Designing a minibinder against a cupin protein

A tryptophan in a loop near the end of the chain is the landmark of this site on the mannose-6-phosphate isomerase-like protein (cupin superfamily) of Roseimicrobium gellanilyticum. All structures and binding effects here are model predictions, and experiments might show otherwise.

Target sequence: MNLQFFPLSKQKRNRPYWGVMRFLGRMARDTTMYAVDFKDDSPHLWHYHKQDELIVVVKGEIEQAVLLPDGRIQKKKLKAGASVQLPKGTRHSARPEQPGTQVVFTIKGGDGIYRAYDEEGEWVGPGDLREG

Starting binder, 94 residues: GILKKFLKKMAEVGIDEEDAKDIVEILYMITMINDRDELKERVKEIVEKYGLTKEQMKVVIKLAKELIEYYKDRDPEFSENMKEVFEVFEEVAS

Folding the sequences together gives this model.
Amino acid sequence: MNLQFFPLSKQKRNRPYWGVMRFLGRMARDTTMYAVDFKDDSPHLWHYHKQDELIVVVKGEIEQAVLLPDGRIQKKKLKAGASVQLPKGTRHSARPEQPGTQVVFTIKGGDGIYRAYDEEGEWVGPGDLREG
Amino acid sequence: GILKKFLKKMAEVGIDEEDAKDIVEILYMITMINDRDELKERVKEIVEKYGLTKEQMKVVIKLAKELIEYYKDRDPEFSENMKEVFEVFEEVAS
């Protein structure tokens, strides 16, 4: 048995506008885990994933907002140790409620494909590929 | 911009808009893979899942090159990681 260790300090990083994301591991061909350190005062704007997602708060606190099927917005503050399961297609947003907030999220069924749109309905894509 | 050009080029080679968006998102996510053999397996999985022809892969490779240049001065670490993704795509496409 060859054990693989993925110390967080050694992982490659992506820097989306809301924070720093790192790969944590992949189980079976369809389940992938990531860590995200939120930038202070930088919400992850409204988006949805094409896969089921589980988010666990590791440090700090987030306010999780979810758009319900009936059009209402549900908001809940999640402290370290709390989690939320988001079925595929569920529009959601998260804001860090304190500095140093970190979450781990797990995506079932792929590599974390999501769709985010600006207020005009334009696809914003990944990262910070925003052009004037 | 870069994304709109990519969607147009992918449509020209027969990949619809939703699949093209998936491919962009996946390209960003796989830059975080450290192990080159795992990256190669992931690229093969993308080719299989979306049924990418060699012509379609050339468009994806061109996007990767554009991202390398775009991020060269903005996020050099990401640019270097995308260079590895580009090399693996070329290897798989060969």

The binder's second helix lay against that tryptophan, target Trp123, and ran from target Arg115 to Asn14. Each variant was made from the running best, initially this starting design.

In E18K/E45S/Y71F/E84I, the replaced glutamates had formed salt bridges with target Arg115, Arg26 and Lys12, respectively, and the tyrosine had hydrogen-bonded to target Asp128. Against the running best, predicted binding was about unchanged. All these bonds disappeared, and binder Phe71 only grazed target Leu129, suggesting that they were dispensable or offset by new packing along helix 2.

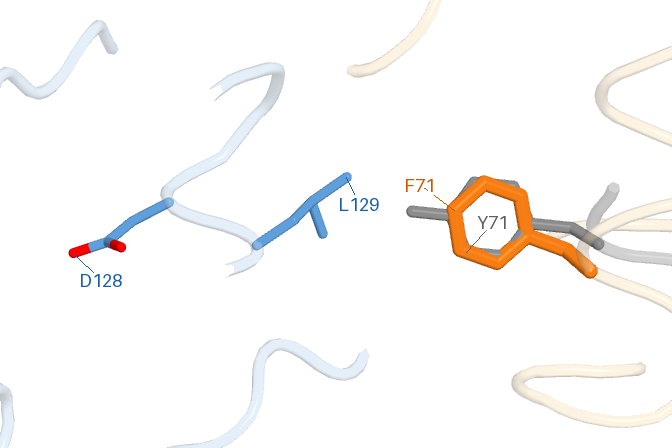
Y71F beside target Asp128 and Leu129, with the old side chain gray, the new one orange and target residues blue. Here and below, any dashes link polar atoms that lie close in one sampled model; the description keeps to bonds found in a majority of the models.

M32R/N81L replaced a methionine nestled among target Asn14, Met21, Arg22 and Tyr34, and an asparagine against target Lys12. Modelled binding got worse. Binder Arg32 hydrogen-bonded to target Asn14 but left Met21 and Arg22, while binder Leu81 still met the lysine. A charge may suit the methionine's partly hydrophobic patch poorly.

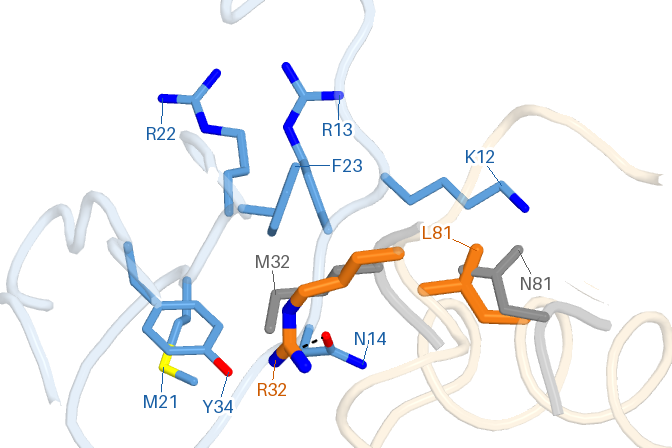
M32R/N81L with target Lys12, Asn14, Met21 and Tyr34.

D22F/T31D removed an aspartate paired with target Lys50 and Arg115, and a threonine hydrogen-bonded to target Asn14. In this variant, predicted binding was far weaker. No reliable placement emerged, so contacts could not show which substitution was responsible.

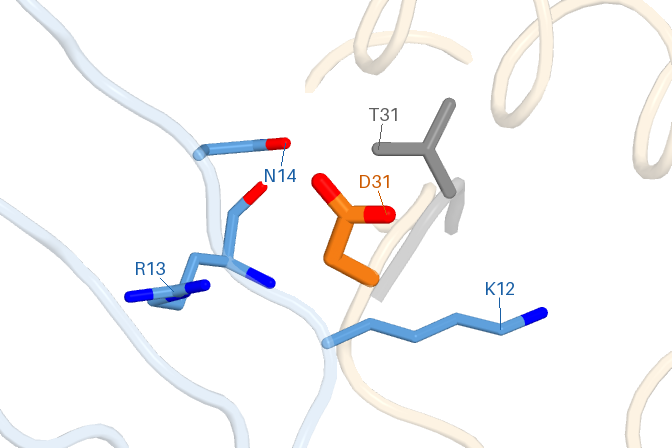
T31D overlaid on the earlier pose, near target Lys12, Arg13 and Asn14.

D22W/L67V changed the same aspartate and a helix 4 leucine touching target Leu129. The pair was predicted to leave the binder about as good as before. Binder Trp22 lay against target Arg115, while binder Val67 made no lasting contact. An aromatic ring against arginine may have compensated for the lost salt bridges.

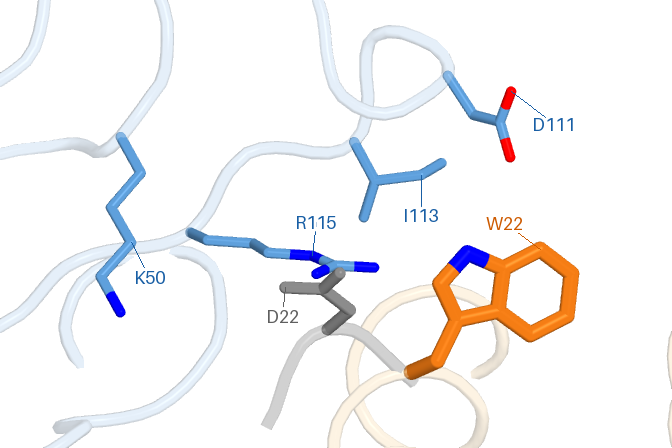
D22W with target Lys50, Ile113 and Arg115.

In I2M/E25K/I33V/F78L, the isoleucines had made backbone hydrogen bonds with target Glu131 and Lys12, the glutamate had touched target Tyr114 and Pro126, and the phenylalanine target Asn14. Computed binding got far worse, with no dependable pose. A lysine near target Arg115 might be repelled, though that substitution was not isolated.

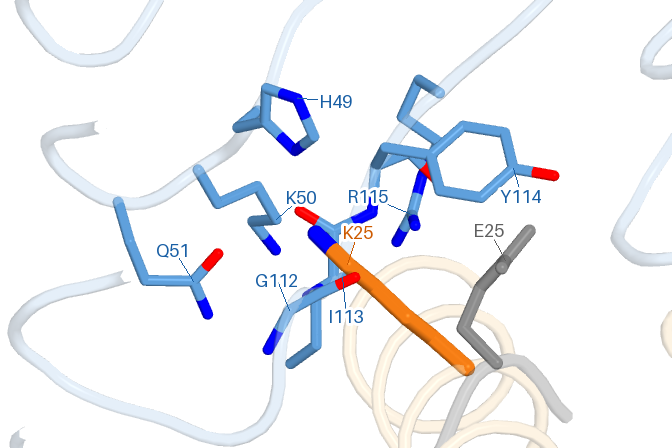
E25K overlaid on the earlier pose, near target Lys50, Tyr114 and Arg115.

K21F/Y71H replaced a lysine lying on target Arg115 and Trp123, and the tyrosine bonded to target Asp128. Predicted binding was about as strong as in the running best. Binder Phe21 kept both partners, suggesting that packing mattered more than charge there, while binder His71 only brushed the aspartate.

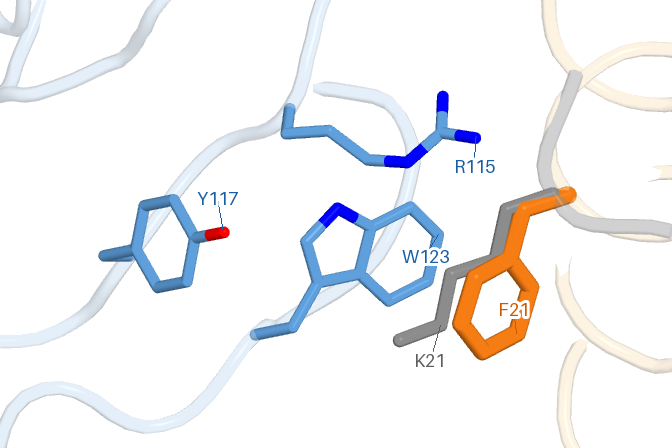
K21F with target Arg115, Tyr117 and Trp123.

D22Q/E25K/M29E/E84W altered acidic residues contacting target Arg115, Tyr114 and Lys12, plus a methionine against target Met21 and Tyr34. The prediction was a far poorer binder, which could not be placed reliably. Reversing one charge in helix 2 and adding another at a hydrophobic contact are plausible causes.

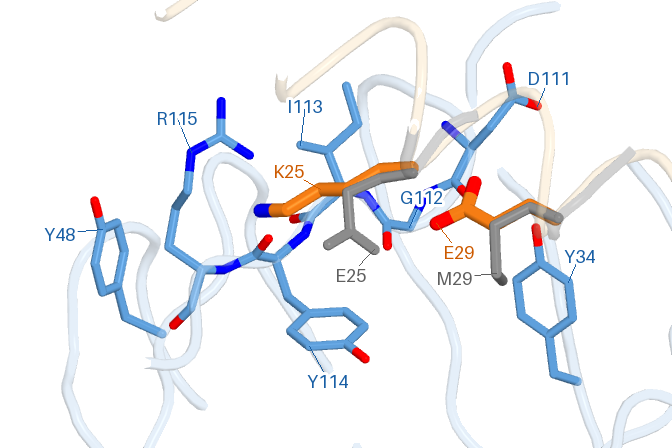
E25K/M29E overlaid on the earlier pose, near target Tyr34, Ile113 and Arg115.

D22Q/R42N/E45N/E77K changed the aspartate paired with target Lys50 and Arg115, two helix 3 residues beside target Arg26, and a glutamate bridging target Arg13 and Arg15. Modelled binding fell sharply, and the pose was uncertain. Losing three acids together probably spoiled the match with this basic surface.

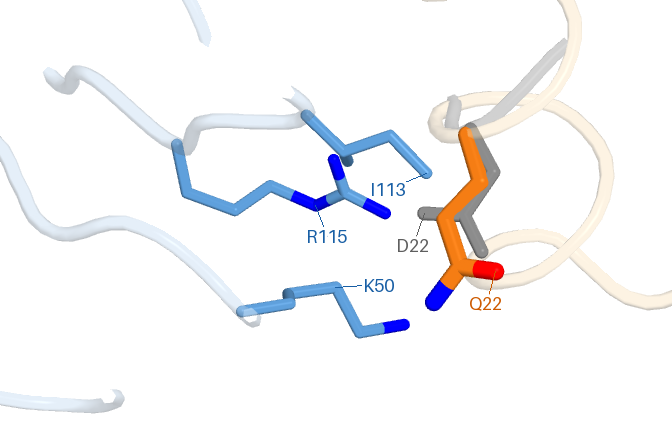
D22Q overlaid on the earlier pose, near target Lys50, Ile113 and Arg115.

K49S/N81G shortened a lysine that grazed target Ile113 and the asparagine against target Lys12. Expected affinity was about that of the running best. Neither new residue held a contact, so the old ones probably contributed little.

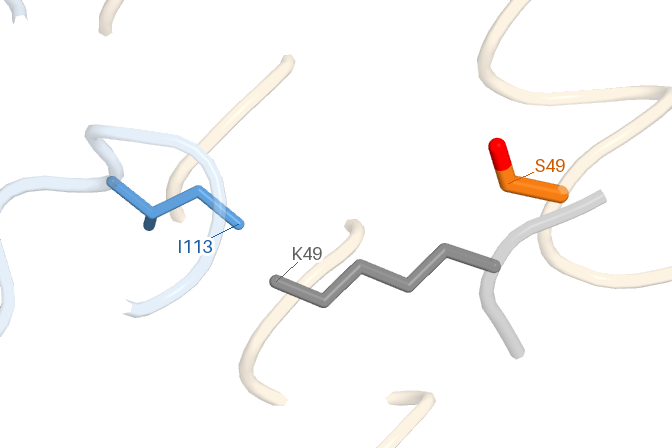
K49S with target Ile113.

D35E/E84N lengthened a loop aspartate that had no regular partner and removed the salt bridge to target Lys12. This was predicted to make a better binder, and it became the running best. Binder Glu35 reached target Phe6, while binder Asn84 scarcely met the lysine. The added reach may have helped, but neither substitution was tested alone.

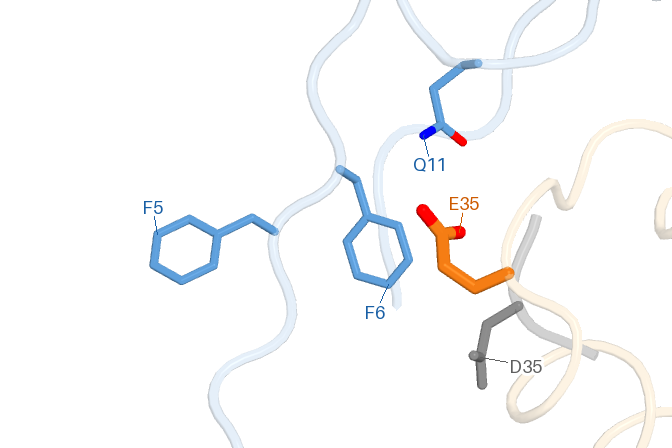
D35E with target Phe5, Phe6 and Gln11.

D22Y/E41L replaced the aspartate bridging target Lys50 and Arg115, and a glutamate brushing target Arg29. Computed binding got worse. Binder Tyr22 met target Arg115 and hydrogen-bonded to Asp111, but binder Leu7 and Lys21 left target Trp123. Since tryptophan had been tolerated at position 22, this lost packing seems a likelier cause than bulk alone.

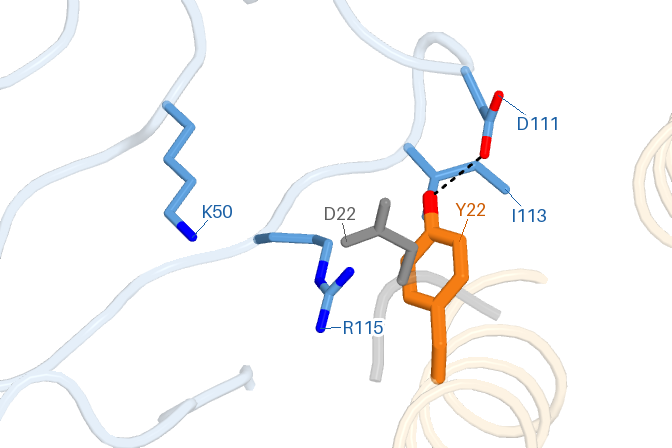
D22Y with target Lys50, Asp111 and Arg115.

In E25T/I26L/M29E/N81Q, the glutamate had hydrogen-bonded to target Trp123, the isoleucine had touched target Ile113, the methionine target Met21 and Tyr34, and the asparagine target Lys12. Predicted binding was far weaker. Binder Leu26 and Gln81 kept their partners, but binder Thr25 lost target Trp123 and Pro126, and binder Glu29 traded hydrophobic packing for a hydrogen bond to target Tyr34. Those two substitutions were the likeliest causes.

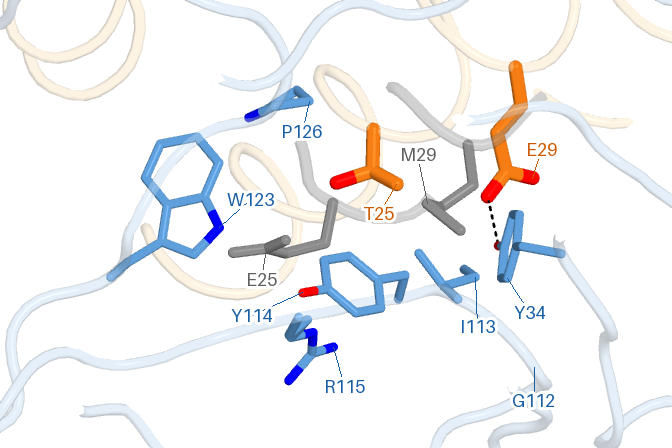
E25T/M29E with target Tyr34, Ile113, Trp123 and Pro126.

N34D/E45D changed a loop asparagine against target Lys12 and a glutamate bridging target Arg26 and Arg29. The result was predicted to be a poorer binder. Binder Asp34 gained a salt bridge to the lysine, but binder Asp45 held only target Arg29. Serine at position 45 had been tolerated, so the lost bridge does not readily explain this.

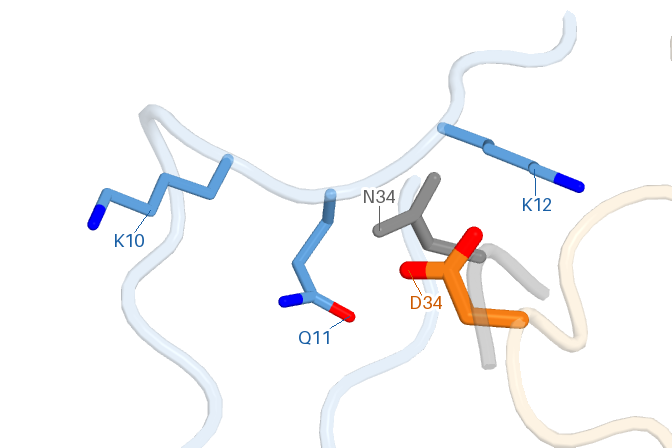
N34D with target Lys10, Gln11 and Lys12.

E35D/E77V replaced glutamates that touched target Phe6 and paired with target Arg15. Modelled binding declined. Both contacts vanished, and binder Val77 only skimmed target Arg13. Removing an acid beside these arginines may have been costly, although the loop changed too.

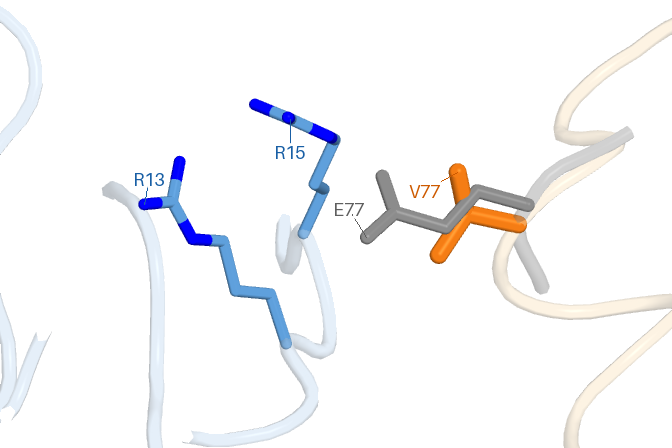
E77V with target Arg13 and Arg15.

E25Y/N81D replaced the glutamate contacting target Ile113, Trp123 and Pro126, and the asparagine against target Lys12. Predicted binding was weaker than in the running best. Yet binder Tyr25 packed broadly and hydrogen-bonded to the target backbone, and binder Asp81 formed a salt bridge with the lysine. These gains leave the outcome unexplained, though binder Glu38 did lose a bridge to target Arg26.

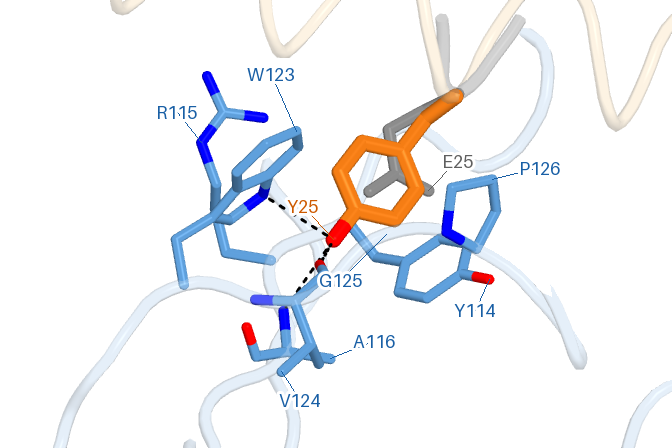
E25Y with target Tyr114, Arg115, Trp123 and Pro126.

In I2M/T31N/E35D/N84E, the old residues had contacted target Gly132, Asn14, Phe6 and, faintly, Lys12, respectively. The set was predicted to improve the binder and became the running best, undoing both substitutions kept earlier. Binder Asn31 retained the hydrogen bond to target Asn14, binder Glu84 regained its salt bridge, and binder Met29 and Met32 reached target Phe23. Helix 2 may have settled better, but no single substitution can take the credit.

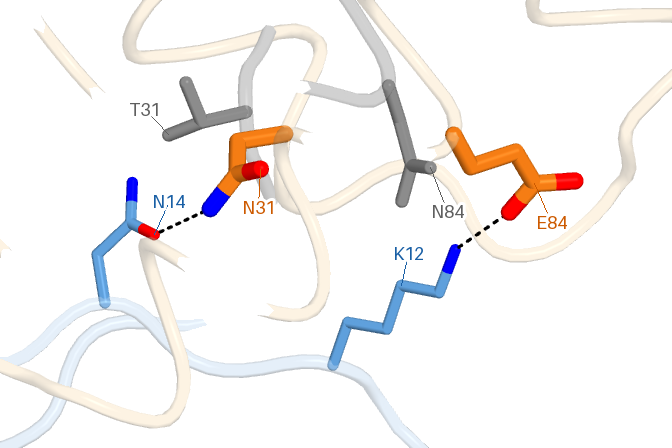
T31N/N84E with target Lys12 and Asn14.

K9E/L67F changed residues in helices 1 and 4, neither then in regular contact with the target. Computed binding got better, and both substitutions were kept. Binder Glu9 still had no partner and binder Phe67 only grazed target Pro126, while binder Met2 and Leu3 gained backbone hydrogen bonds with target Glu131. The benefit may have been indirect, through helix packing or overall charge.

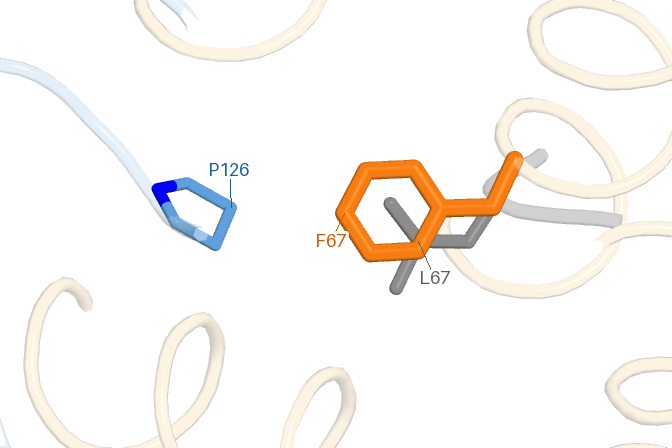
L67F with target Pro126.

The best design overall carried I2M/K9E/T31N/L67F. It had a confidently modelled interface and was predicted to bind far better than the start.

Final binder: GMLKKFLKEMAEVGIDEEDAKDIVEILYMINMINDRDELKERVKEIVEKYGLTKEQMKVVIKLAKEFIEYYKDRDPEFSENMKEVFEVFEEVAS

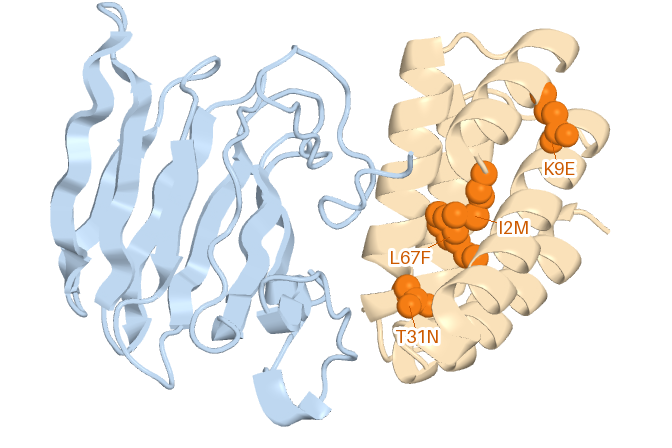
The final complex, with the target pale blue, the binder pale orange and side chains that differ from the start as orange spheres.

The predictions favor an interface carried by binder helix 2: Glu25 against target Trp123 and Pro126, hydrophobic Met29 and Met32 against target Phe23 and Tyr34, and Tyr28 with a neutral hydrogen-bonding residue at position 31 beside target Asn14. Binder Leu3, Leu7, Val24 and a long or aromatic side chain at position 21 cover the tryptophan. Acids at binder positions 22, 77 and 84 complement the target's basic residues, although those at 22 and 84 proved replaceable in some combinations. With the caution that substitutions always came in groups, the predictions favor keeping binder Glu25 and Glu77, and avoiding charges at positions 29, 31 and 32.